Interviewer: The target is a catechol 2,3-dioxygenase-like lactoylglutathione lyase family enzyme from Bacteria, and the binder is an antibody Fv with a heavy chain (HC) and a light chain (LC).
Target sequence: MLDHVSITVDDLDAAVRFYDAVLGELGHERVSSTGSAAGYGPRNSPDDDTHCYLSIVLGSPAPDDRHWAFRAGARADVVRFHALAMVNGGSDDGGVDERPEYHPGYFSAFVRDPSGNRLEAVHHRLCSG
Starting HC and LC sequences: VH: EVQLVESGGGLVQPGRSLRLSCTTSGFTFRHYTISWFRQAPGKGLEWVGFIDTKSAGGTAEYAAFVKGRFTISRDDSRSIAYLQMTSLKPEDTAVYYCSRSVGVEGFLLYWGQGTLVTVSS VL: DILMTQTPLSLSVTPGQPASISCKSSQSLLDDEGIGLLYWYLQKPGQSPQLLIYEVSNRVSGVPERFSGSGSGTDFTLKIRRVEAEDVGVYYCMQNFGTLFTFGQGTKVEIK

Folding the sequences together gives this model.
Amino acid sequence: MLDHVSITVDDLDAAVRFYDAVLGELGHERVSSTGSAAGYGPRNSPDDDTHCYLSIVLGSPAPDDRHWAFRAGARADVVRFHALAMVNGGSDDGGVDERPEYHPGYFSAFVRDPSGNRLEAVHHRLCSG
Amino acid sequence: EVQLVESGGGLVQPGRSLRLSCTTSGFTFRHYTISWFRQAPGKGLEWVGFIDTKSAGGTAEYAAFVKGRFTISRDDSRSIAYLQMTSLKPEDTAVYYCSRSVGVEGFLLYWGQGTLVTVSS
Amino acid sequence: DILMTQTPLSLSVTPGQPASISCKSSQSLLDDEGIGLLYWYLQKPGQSPQLLIYEVSNRVSGVPERFSGSGSGTDFTLKIRRVEAEDVGVYYCMQNFGTLFTFGQGTKVEIK
Repeated sequence: MLDHVSITVDDLDAAVRFYDAVLGELGHERVSSTGSAAGYGPRNSPDDDTHCYLSIVLGSPAPDDRHWAFRAGARADVVRFHALAMVNGGSDDGGVDERPEYHPGYFSAFVRDPSGNRLEAVHHRLCSG
Repeated sequence: EVQLVESGGGLVQPGRSLRLSCTTSGFTFRHYTISWFRQAPGKGLEWVGFIDTKSAGGTAEYAAFVKGRFTISRDDSRSIAYLQMTSLKPEDTAVYYCSRSVGVEGFLLYWGQGTLVTVSS
Repeated sequence: DILMTQTPLSLSVTPGQPASISCKSSQSLLDDEGIGLLYWYLQKPGQSPQLLIYEVSNRVSGVPERFSGSGSGTDFTLKIRRVEAEDVGVYYCMQNFGTLFTFGQGTKVEIK
């Protein structure tokens, strides 16, 4: 569905610290860095267009109710995503909880990055290992 | 503006009971595990026990030195956790702290100011 | 229970000089993913504990770069490259590898 997502931040160094920690927990590496942007996850190419990647771009953020949600492999990853956000310049924006109004076993955390952008990590399965 | 405020400390005779409260605000209480810690005068920190979220089963665990004498409970409607202490001993004299976490993670970022319990004849 | 032993228990440091605090655990604190479950807390006079270093070596946001943690398995070190007046207090290592939190005895750091 998506080729890539771009998130605007007002402090790239703070953002890189934050995103390295929270996306690293979810299994996503920083793969590029410039003076004005950082990239996470594999990029698409002429030989491989199966990826969805994330760009963090220096600019003038305008955070609102919109958020980006990242898939977590286990409930423990959701918990650690939230904890790592708190110690790397982020803030709590809904905590960690089951949210059965979406479906049984929907387990997620909401945070904001250092620029106020809203993020979610979510695990869907009832039985995780 | 996450806040935890301990209360209910004071002077109490050995063998008596005392209930401490951890009153919280600025966060969704039901999502968090509440741990109790204590610090005897001039000594280091000790974990007392915790109570987990109701969605995780609402179970409590205790350090061996207080098991059977202390009970931890929570009232999610009032955003308060309790430490019920019975059969108090002089060695239970300490400042008691509550802290919130998600599960038993080592990221103990928010602590109350503590409440002093003195167990003395 | 996992025993946590800190040395020294007290440290008096001239401002601007380094300080080093050792913490030893009675067993390895490495989890199945190779993460050391060792944390450093500072309790400043009259205050509640504050987390400085998580998982051996990672500074909490806002903690000065003069603080660094290192170690492996059972032997851990907190270093302060140049001690400042605001660094006074009691430093604790803490583990959560077992089902219980266990703190070291604490190391009191004061300015000479």
All the structures and binding outcomes discussed here are computed by a model; none has been measured at the bench.

Interviewer: The first variant carries HC F107Y. What does that residue do beforehand?

Designer: Residues are counted sequentially along each chain, so HC F107 lies in CDR-H3. Its ring rests against A83 and V87 of the target, a small greasy patch. The substitution keeps the ring and adds a hydroxyl. It is predicted to be severely damaging, so the starting design remains the reference. The model gives no reliable placement for the variant, so there are no new contacts to read. A plausible reason is that the hydroxyl brings polarity to a spot lined by nonpolar side chains.

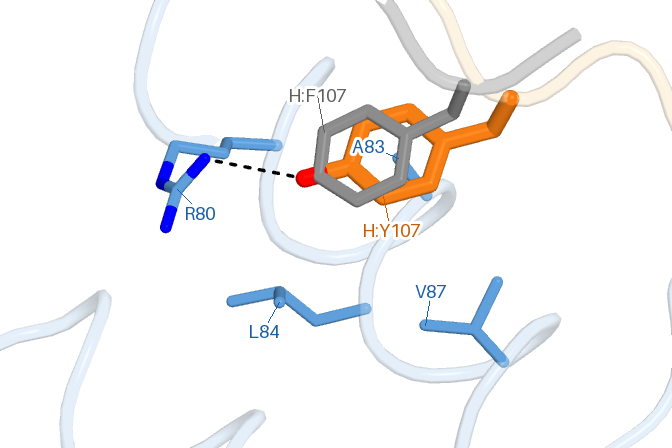
Close-up of HC F107Y, with the old side chain in gray, the new one in orange and target residues R80, A83, L84 and V87 in blue. In every panel, a dashed line is a polar contact in that particular model; only those that persist from model to model count as bonds in the text.

Interviewer: Next is HC Y32F, which removes a hydroxyl instead. What is that hydroxyl near?

Designer: HC Y32 is in CDR-H1 and hydrogen-bonds to the target's D92. Phenylalanine cannot make that bond. Even so, the variant ranks higher than the starting design and becomes the reference. F32 now lies against H82, D92 and G95 of the target, and HC T53 in CDR-H2 gains a hydrogen bond and packing with D97. The likely reason is that broader ring packing makes up for the lost hydrogen bond.

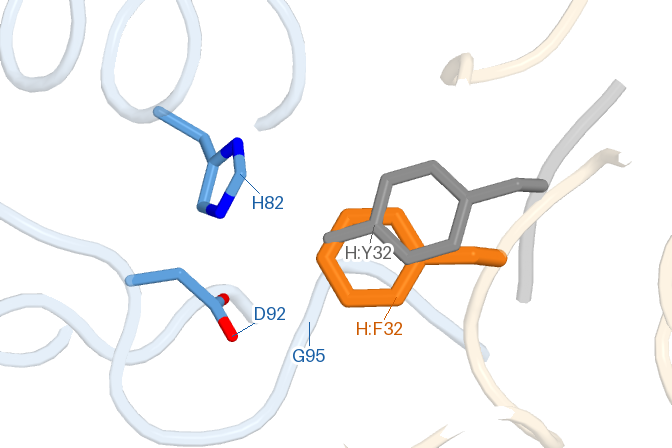
Close-up of HC Y32F beside target residues H82, D92 and G95.

Interviewer: With F32 in place, the following variant changes its neighbor, HC H31Y. What is at stake there?

Designer: HC H31, also in CDR-H1, packs on the target's G95 and D97 and hydrogen-bonds to D97. Tyrosine is larger and still has a polar group. This variant is predicted to bind worse, and the reference is unchanged. Y31 packs on G94, G95 and D97 but has no hydrogen bond to D97. Elsewhere, HC T53 loses its contacts with D97, and HC V102 no longer packs on V79. The inference is that more surface contact does not replace the polar link to an acidic residue.

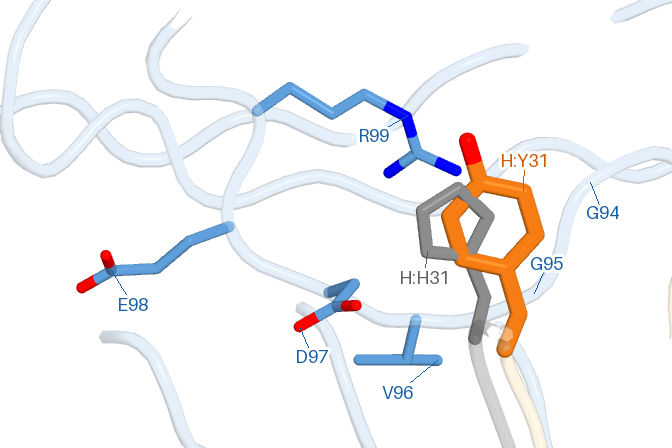
Close-up of HC H31Y beside target residues G94, G95, V96, D97, E98 and R99.

Interviewer: Then comes a double substitution in CDR-H3, HC R100N/F107L. What do the two residues touch in the reference?

Designer: HC R100 only grazes the target's M86 and D92, while HC F107 packs on A83 and V87. The pair removes a positive charge and an aromatic ring together. It ranks far lower, and the reference stays. Neither new side chain has a dependable modelled position. Leucine is nonpolar but lacks the flat ring, which may matter at 107, yet this variant alone cannot divide the blame between the two substitutions.

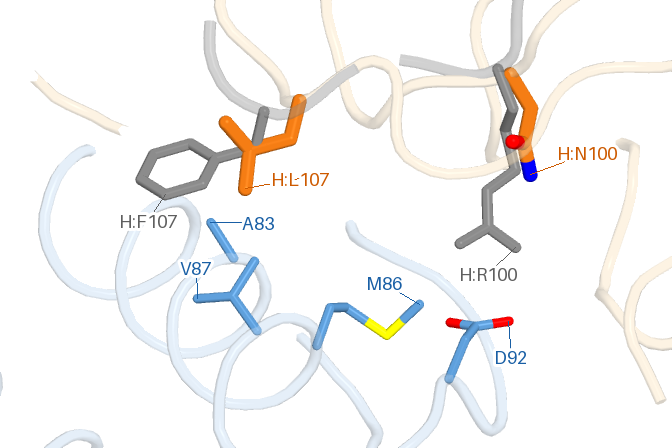
Close-up of HC R100N/F107L beside target residues A83, M86, V87 and D92.

Interviewer: Another pair, this time in CDR-H1: HC F27W/H31N. What are the starting contacts?

Designer: HC F27 makes only marginal contact with the target's D92. HC H31 packs on G95 and D97 and hydrogen-bonds to D97. The double variant is predicted to be heavily damaging and is not carried forward. W27 finds no lasting contact, and N31 shifts to pack on the target's own F107. HC F32 loses its packing on D92, and HC T53 loses D97. Losing the link from position 31 to D97 is a likely part of the cost, but the two substitutions are not separated.

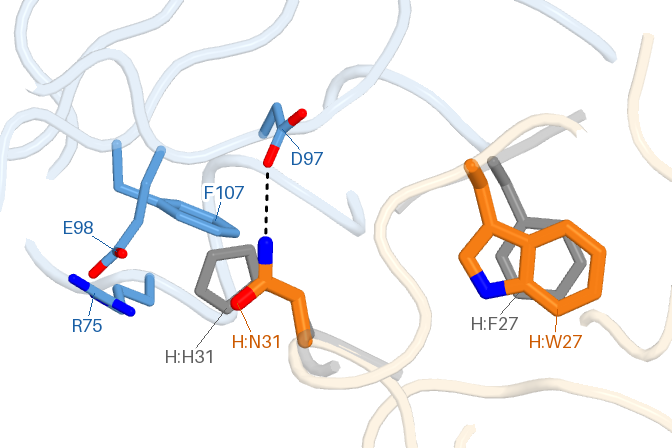
Close-up of HC F27W/H31N, with the old binder laid onto the new pose, beside target residues R75, D97, E98 and F107.

Interviewer: Moving to the light chain, what about LC I35Y?

Designer: LC I35 is in CDR-L1 and just brushes the target's R80. Tyrosine offers a larger, aromatic surface to that arginine. The substitution is predicted to be tolerated, with a rank about level with the reference, which is kept. Y35 does pack on R80, and the contacts don't explain why that brings no gain.

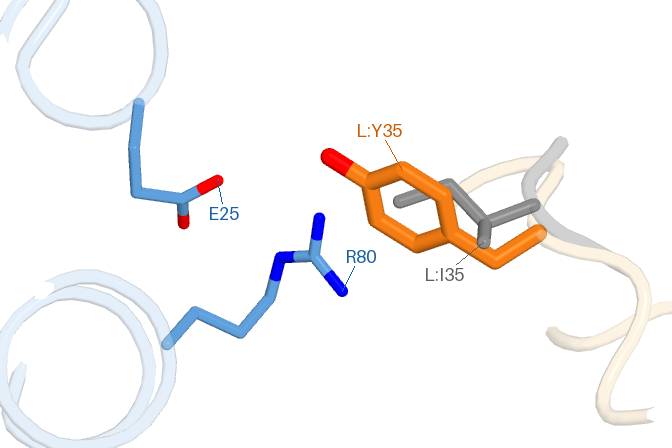
Close-up of LC I35Y beside target residues E25 and R80.

Interviewer: Back on the heavy chain, the next variant combines HC F32R/T53S. What would these replace?

Designer: HC F32 packs on the target's H82, D92 and G95, and HC T53 packs on and hydrogen-bonds to D97. Arginine puts a long charged chain where the ring was; serine is a smaller change that keeps a hydroxyl. The variant ranks far lower, so F32 and T53 stay in the reference. The model cannot place either new residue with confidence. Loss of the aromatic surface at 32 is a reasonable suspect, though the pair leaves that unproven.

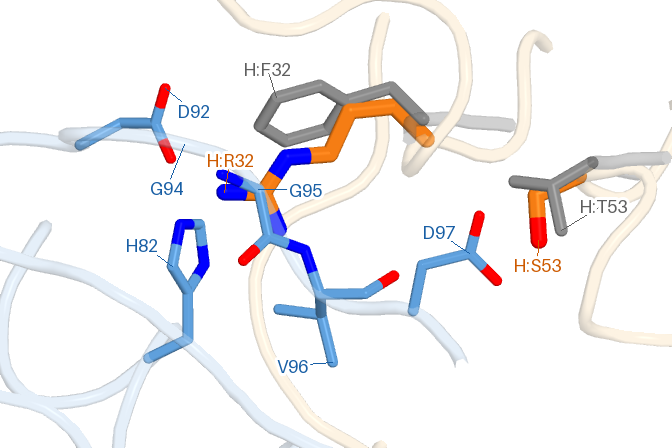
Close-up of HC F32R/T53S, with the variant laid onto the earlier design's pose, beside target residues H82, D92, G94, G95, V96 and D97.

Interviewer: And LC E55G?

Designer: LC E55, in CDR-L2, forms a salt bridge with the target's R80. Glycine has no side chain at all. The substitution is predicted to be very damaging, and the reference keeps its glutamate. No trustworthy pose emerges for G55. The simplest inference is that R80 loses its opposite charge.

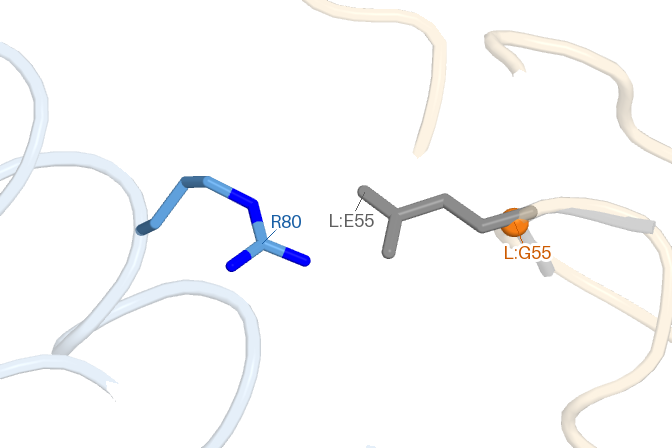
Close-up of LC E55G, with the variant laid onto the earlier design's pose, beside target residue R80.

Interviewer: HC R100 returns, now alone, as HC R100L. What does leucine change?

Designer: The arginine's contact with the target's M86 and D92 is slight, and leucine trades its positive charge for a nonpolar chain. The variant is predicted to bind worse than the reference, which holds. L100 makes no stable contact, and HC T53 loses its packing and hydrogen bond with D97. Losing a positive charge near acidic D92 may contribute; the contacts don't show why T53 is affected.

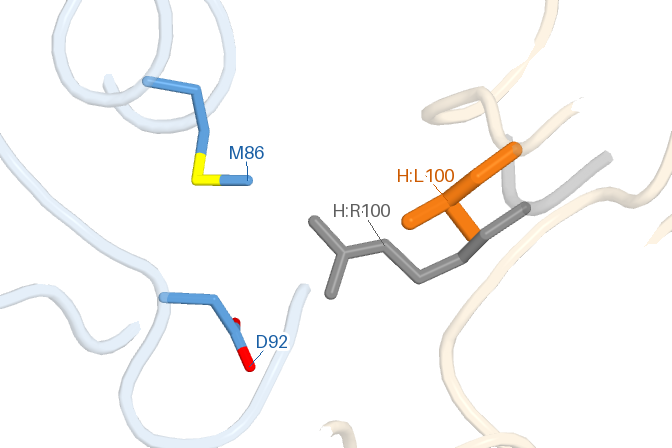
Close-up of HC R100L beside target residues M86 and D92.

Interviewer: HC F107 is also changed on its own again, to valine. How does HC F107V compare?

Designer: The phenylalanine packs on the target's A83 and V87, and valine is nonpolar too, but much smaller. The variant ranks lower, and F107 stays in the reference. V107 still reaches both A83 and V87, while HC E105 loses its packing on V79. The likely reason is size: valine covers less of the patch than a phenylalanine ring does.

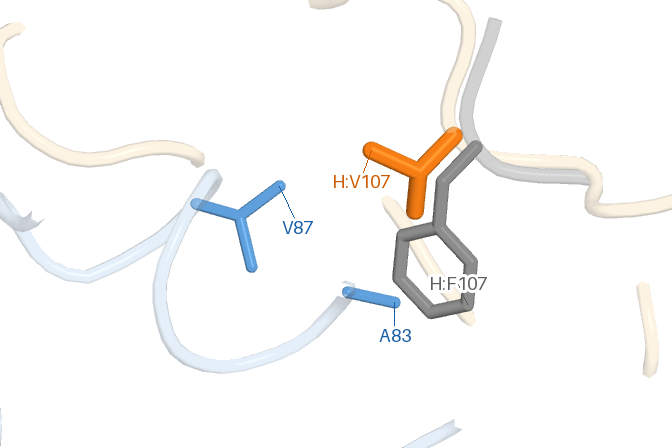
Close-up of HC F107V beside target residues A83 and V87.

Interviewer: The next variant spans both chains: HC E105Y with LC S61Y. What are the old residues doing?

Designer: HC E105, in CDR-H3, packs on the target's V79. LC S61, in CDR-L2, packs on N88 and shares a backbone-to-backbone hydrogen bond with V87. Together the substitutions are predicted to be advantageous, and this variant becomes the reference. HC Y105 has no persistent contact with the target. LC Y61 keeps the backbone bond and packs on R17, N88 and G89. The new contacts point toward LC Y61, whose larger aromatic surface can cover more of the target, but the pair doesn't settle the matter.

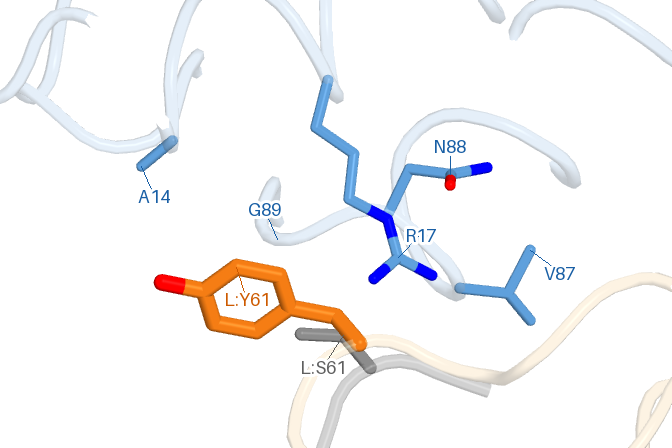
Close-up of LC S61Y beside target residues A14, R17, V87, N88 and G89.

Interviewer: What if LC Y61S reverses only the light-chain half, leaving HC Y105 in place?

Designer: LC Y61 packs on the target's R17, N88 and G89, alongside its backbone bond to V87. Returning to serine ranks far lower, so the tyrosine stays in the reference. S61 retains the backbone bond and the packing on N88, but not R17 or G89. This isolates LC Y61 as valuable when HC Y105 is present, probably through its aromatic packing. It doesn't show what HC Y105 does by itself.

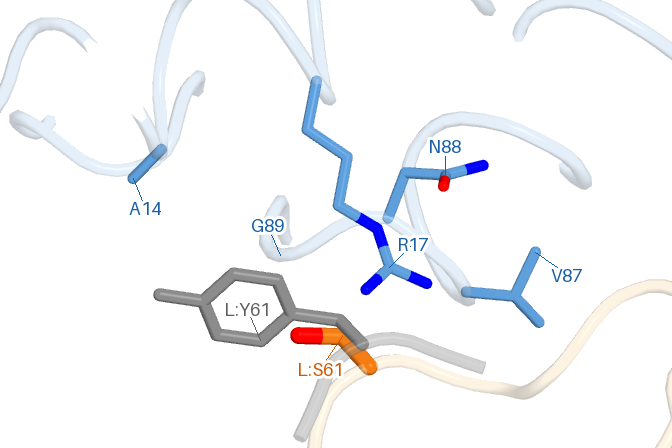
Close-up of LC Y61S beside target residues A14, R17, V87, N88 and G89.

Interviewer: Now HC S55L, in CDR-H2. What is there before?

Designer: HC S55 is small and polar, and it hardly meets the target's D97. The leucine variant is predicted to bind better, and it takes over as the reference. L55 packs on V96, D97 and E98. The likely gain is nonpolar surface that reaches V96, which serine is too short to supply.

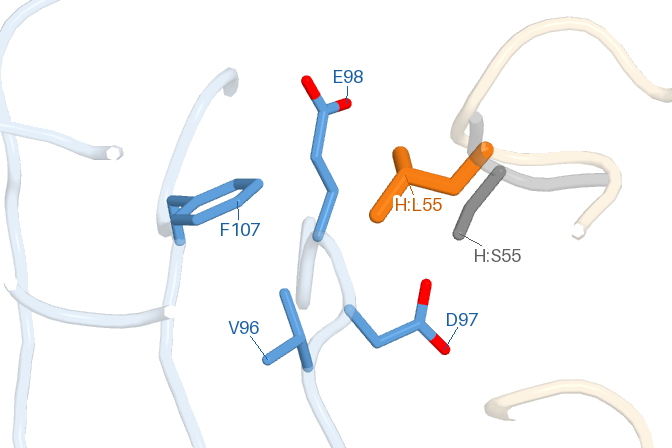
Close-up of HC S55L beside target residues V96, D97, E98 and F107.

Interviewer: HC H31Y is tried again on this newer background. What does H31 hold now?

Designer: HC H31 packs on the target's G95 and D97, and its side chain hydrogen-bonds both to D97 and to the backbone of G95. The substitution is again predicted to be damaging, and histidine remains in the reference. Y31 bonds to the backbone of G94 and packs on G94, G95 and D97, but its hydrogen bond to D97 is gone. As before, that missing link is the likeliest reason.

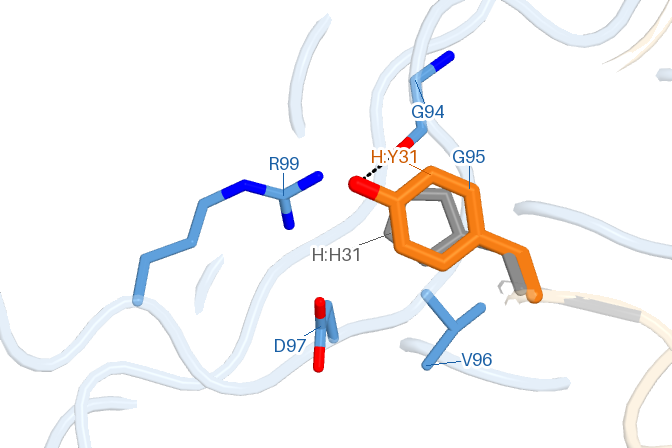
Close-up of HC H31Y on the later background, beside target residues G94, G95, V96, D97 and R99.

Interviewer: And HC V104D, in CDR-H3?

Designer: HC V104 packs on the target's A83, and aspartate swaps that nonpolar side chain for a negative charge. The variant ranks about level with the reference, so the change is tolerated but not adopted. D104 has no steady contact. Apparently the valine's packing on A83 contributes little to the prediction, though the contacts don't say what offsets its loss.

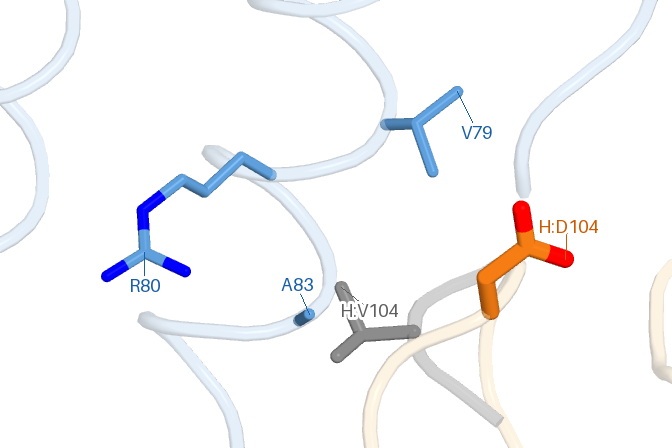
Close-up of HC V104D beside target residues V79, R80 and A83.

Interviewer: Which design stands at the end?

Designer: The best is the reference carrying HC Y32F/S55L/E105Y and LC S61Y. It ranks far higher than the starting design, and its modelled interface is confident.
Final HC and LC sequences: VH: EVQLVESGGGLVQPGRSLRLSCTTSGFTFRHFTISWFRQAPGKGLEWVGFIDTKLAGGTAEYAAFVKGRFTISRDDSRSIAYLQMTSLKPEDTAVYYCSRSVGVYGFLLYWGQGTLVTVSS VL: DILMTQTPLSLSVTPGQPASISCKSSQSLLDDEGIGLLYWYLQKPGQSPQLLIYEVSNRVYGVPERFSGSGSGTDFTLKIRRVEAEDVGVYYCMQNFGTLFTFGQGTKVEIK

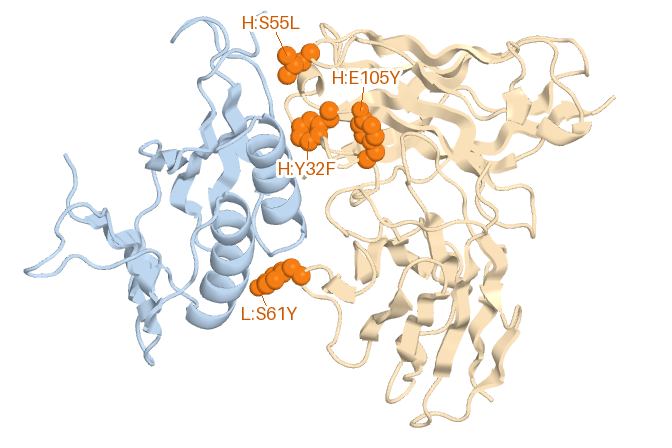
The whole final complex, with the target in pale blue, the binder in pale orange and the side chains that differ from the start as orange spheres.

Interviewer: So what does this target want from a binder?

Designer: The predictions favor nonpolar, aromatic bulk against A83 and V87. HC F107 fills that role: tyrosine and valine both rank lower there, as does leucine when paired with R100N. HC F32 suits the surface around H82 and D92, where tyrosine ranks lower; arginine fares badly too, though only alongside T53S.

Around D97, they favor a side chain that can hydrogen-bond to it, as HC H31 does. Tyrosine loses that bond and ranks lower on two backgrounds. HC R30 also forms a salt bridge with D97 in the final model, but it is never varied. Beside it, HC L55 supplies nonpolar cover for V96.

On the light chain, R80 calls for a negative charge, supplied by LC E55, and removing that side chain is predicted to be very costly. LC Y61 gives broad aromatic packing over R17, N88 and G89, and serine is a poor substitute. HC R100 is best left alone, since leucine ranks lower despite the arginine's slight contact. LC I35 and HC V104 look more forgiving, at least toward the one substitution tried at each. The changes to avoid are a polar group or a smaller side chain at HC 107, the loss of the D97 hydrogen bond at HC 31, and the loss of the acid at LC 55.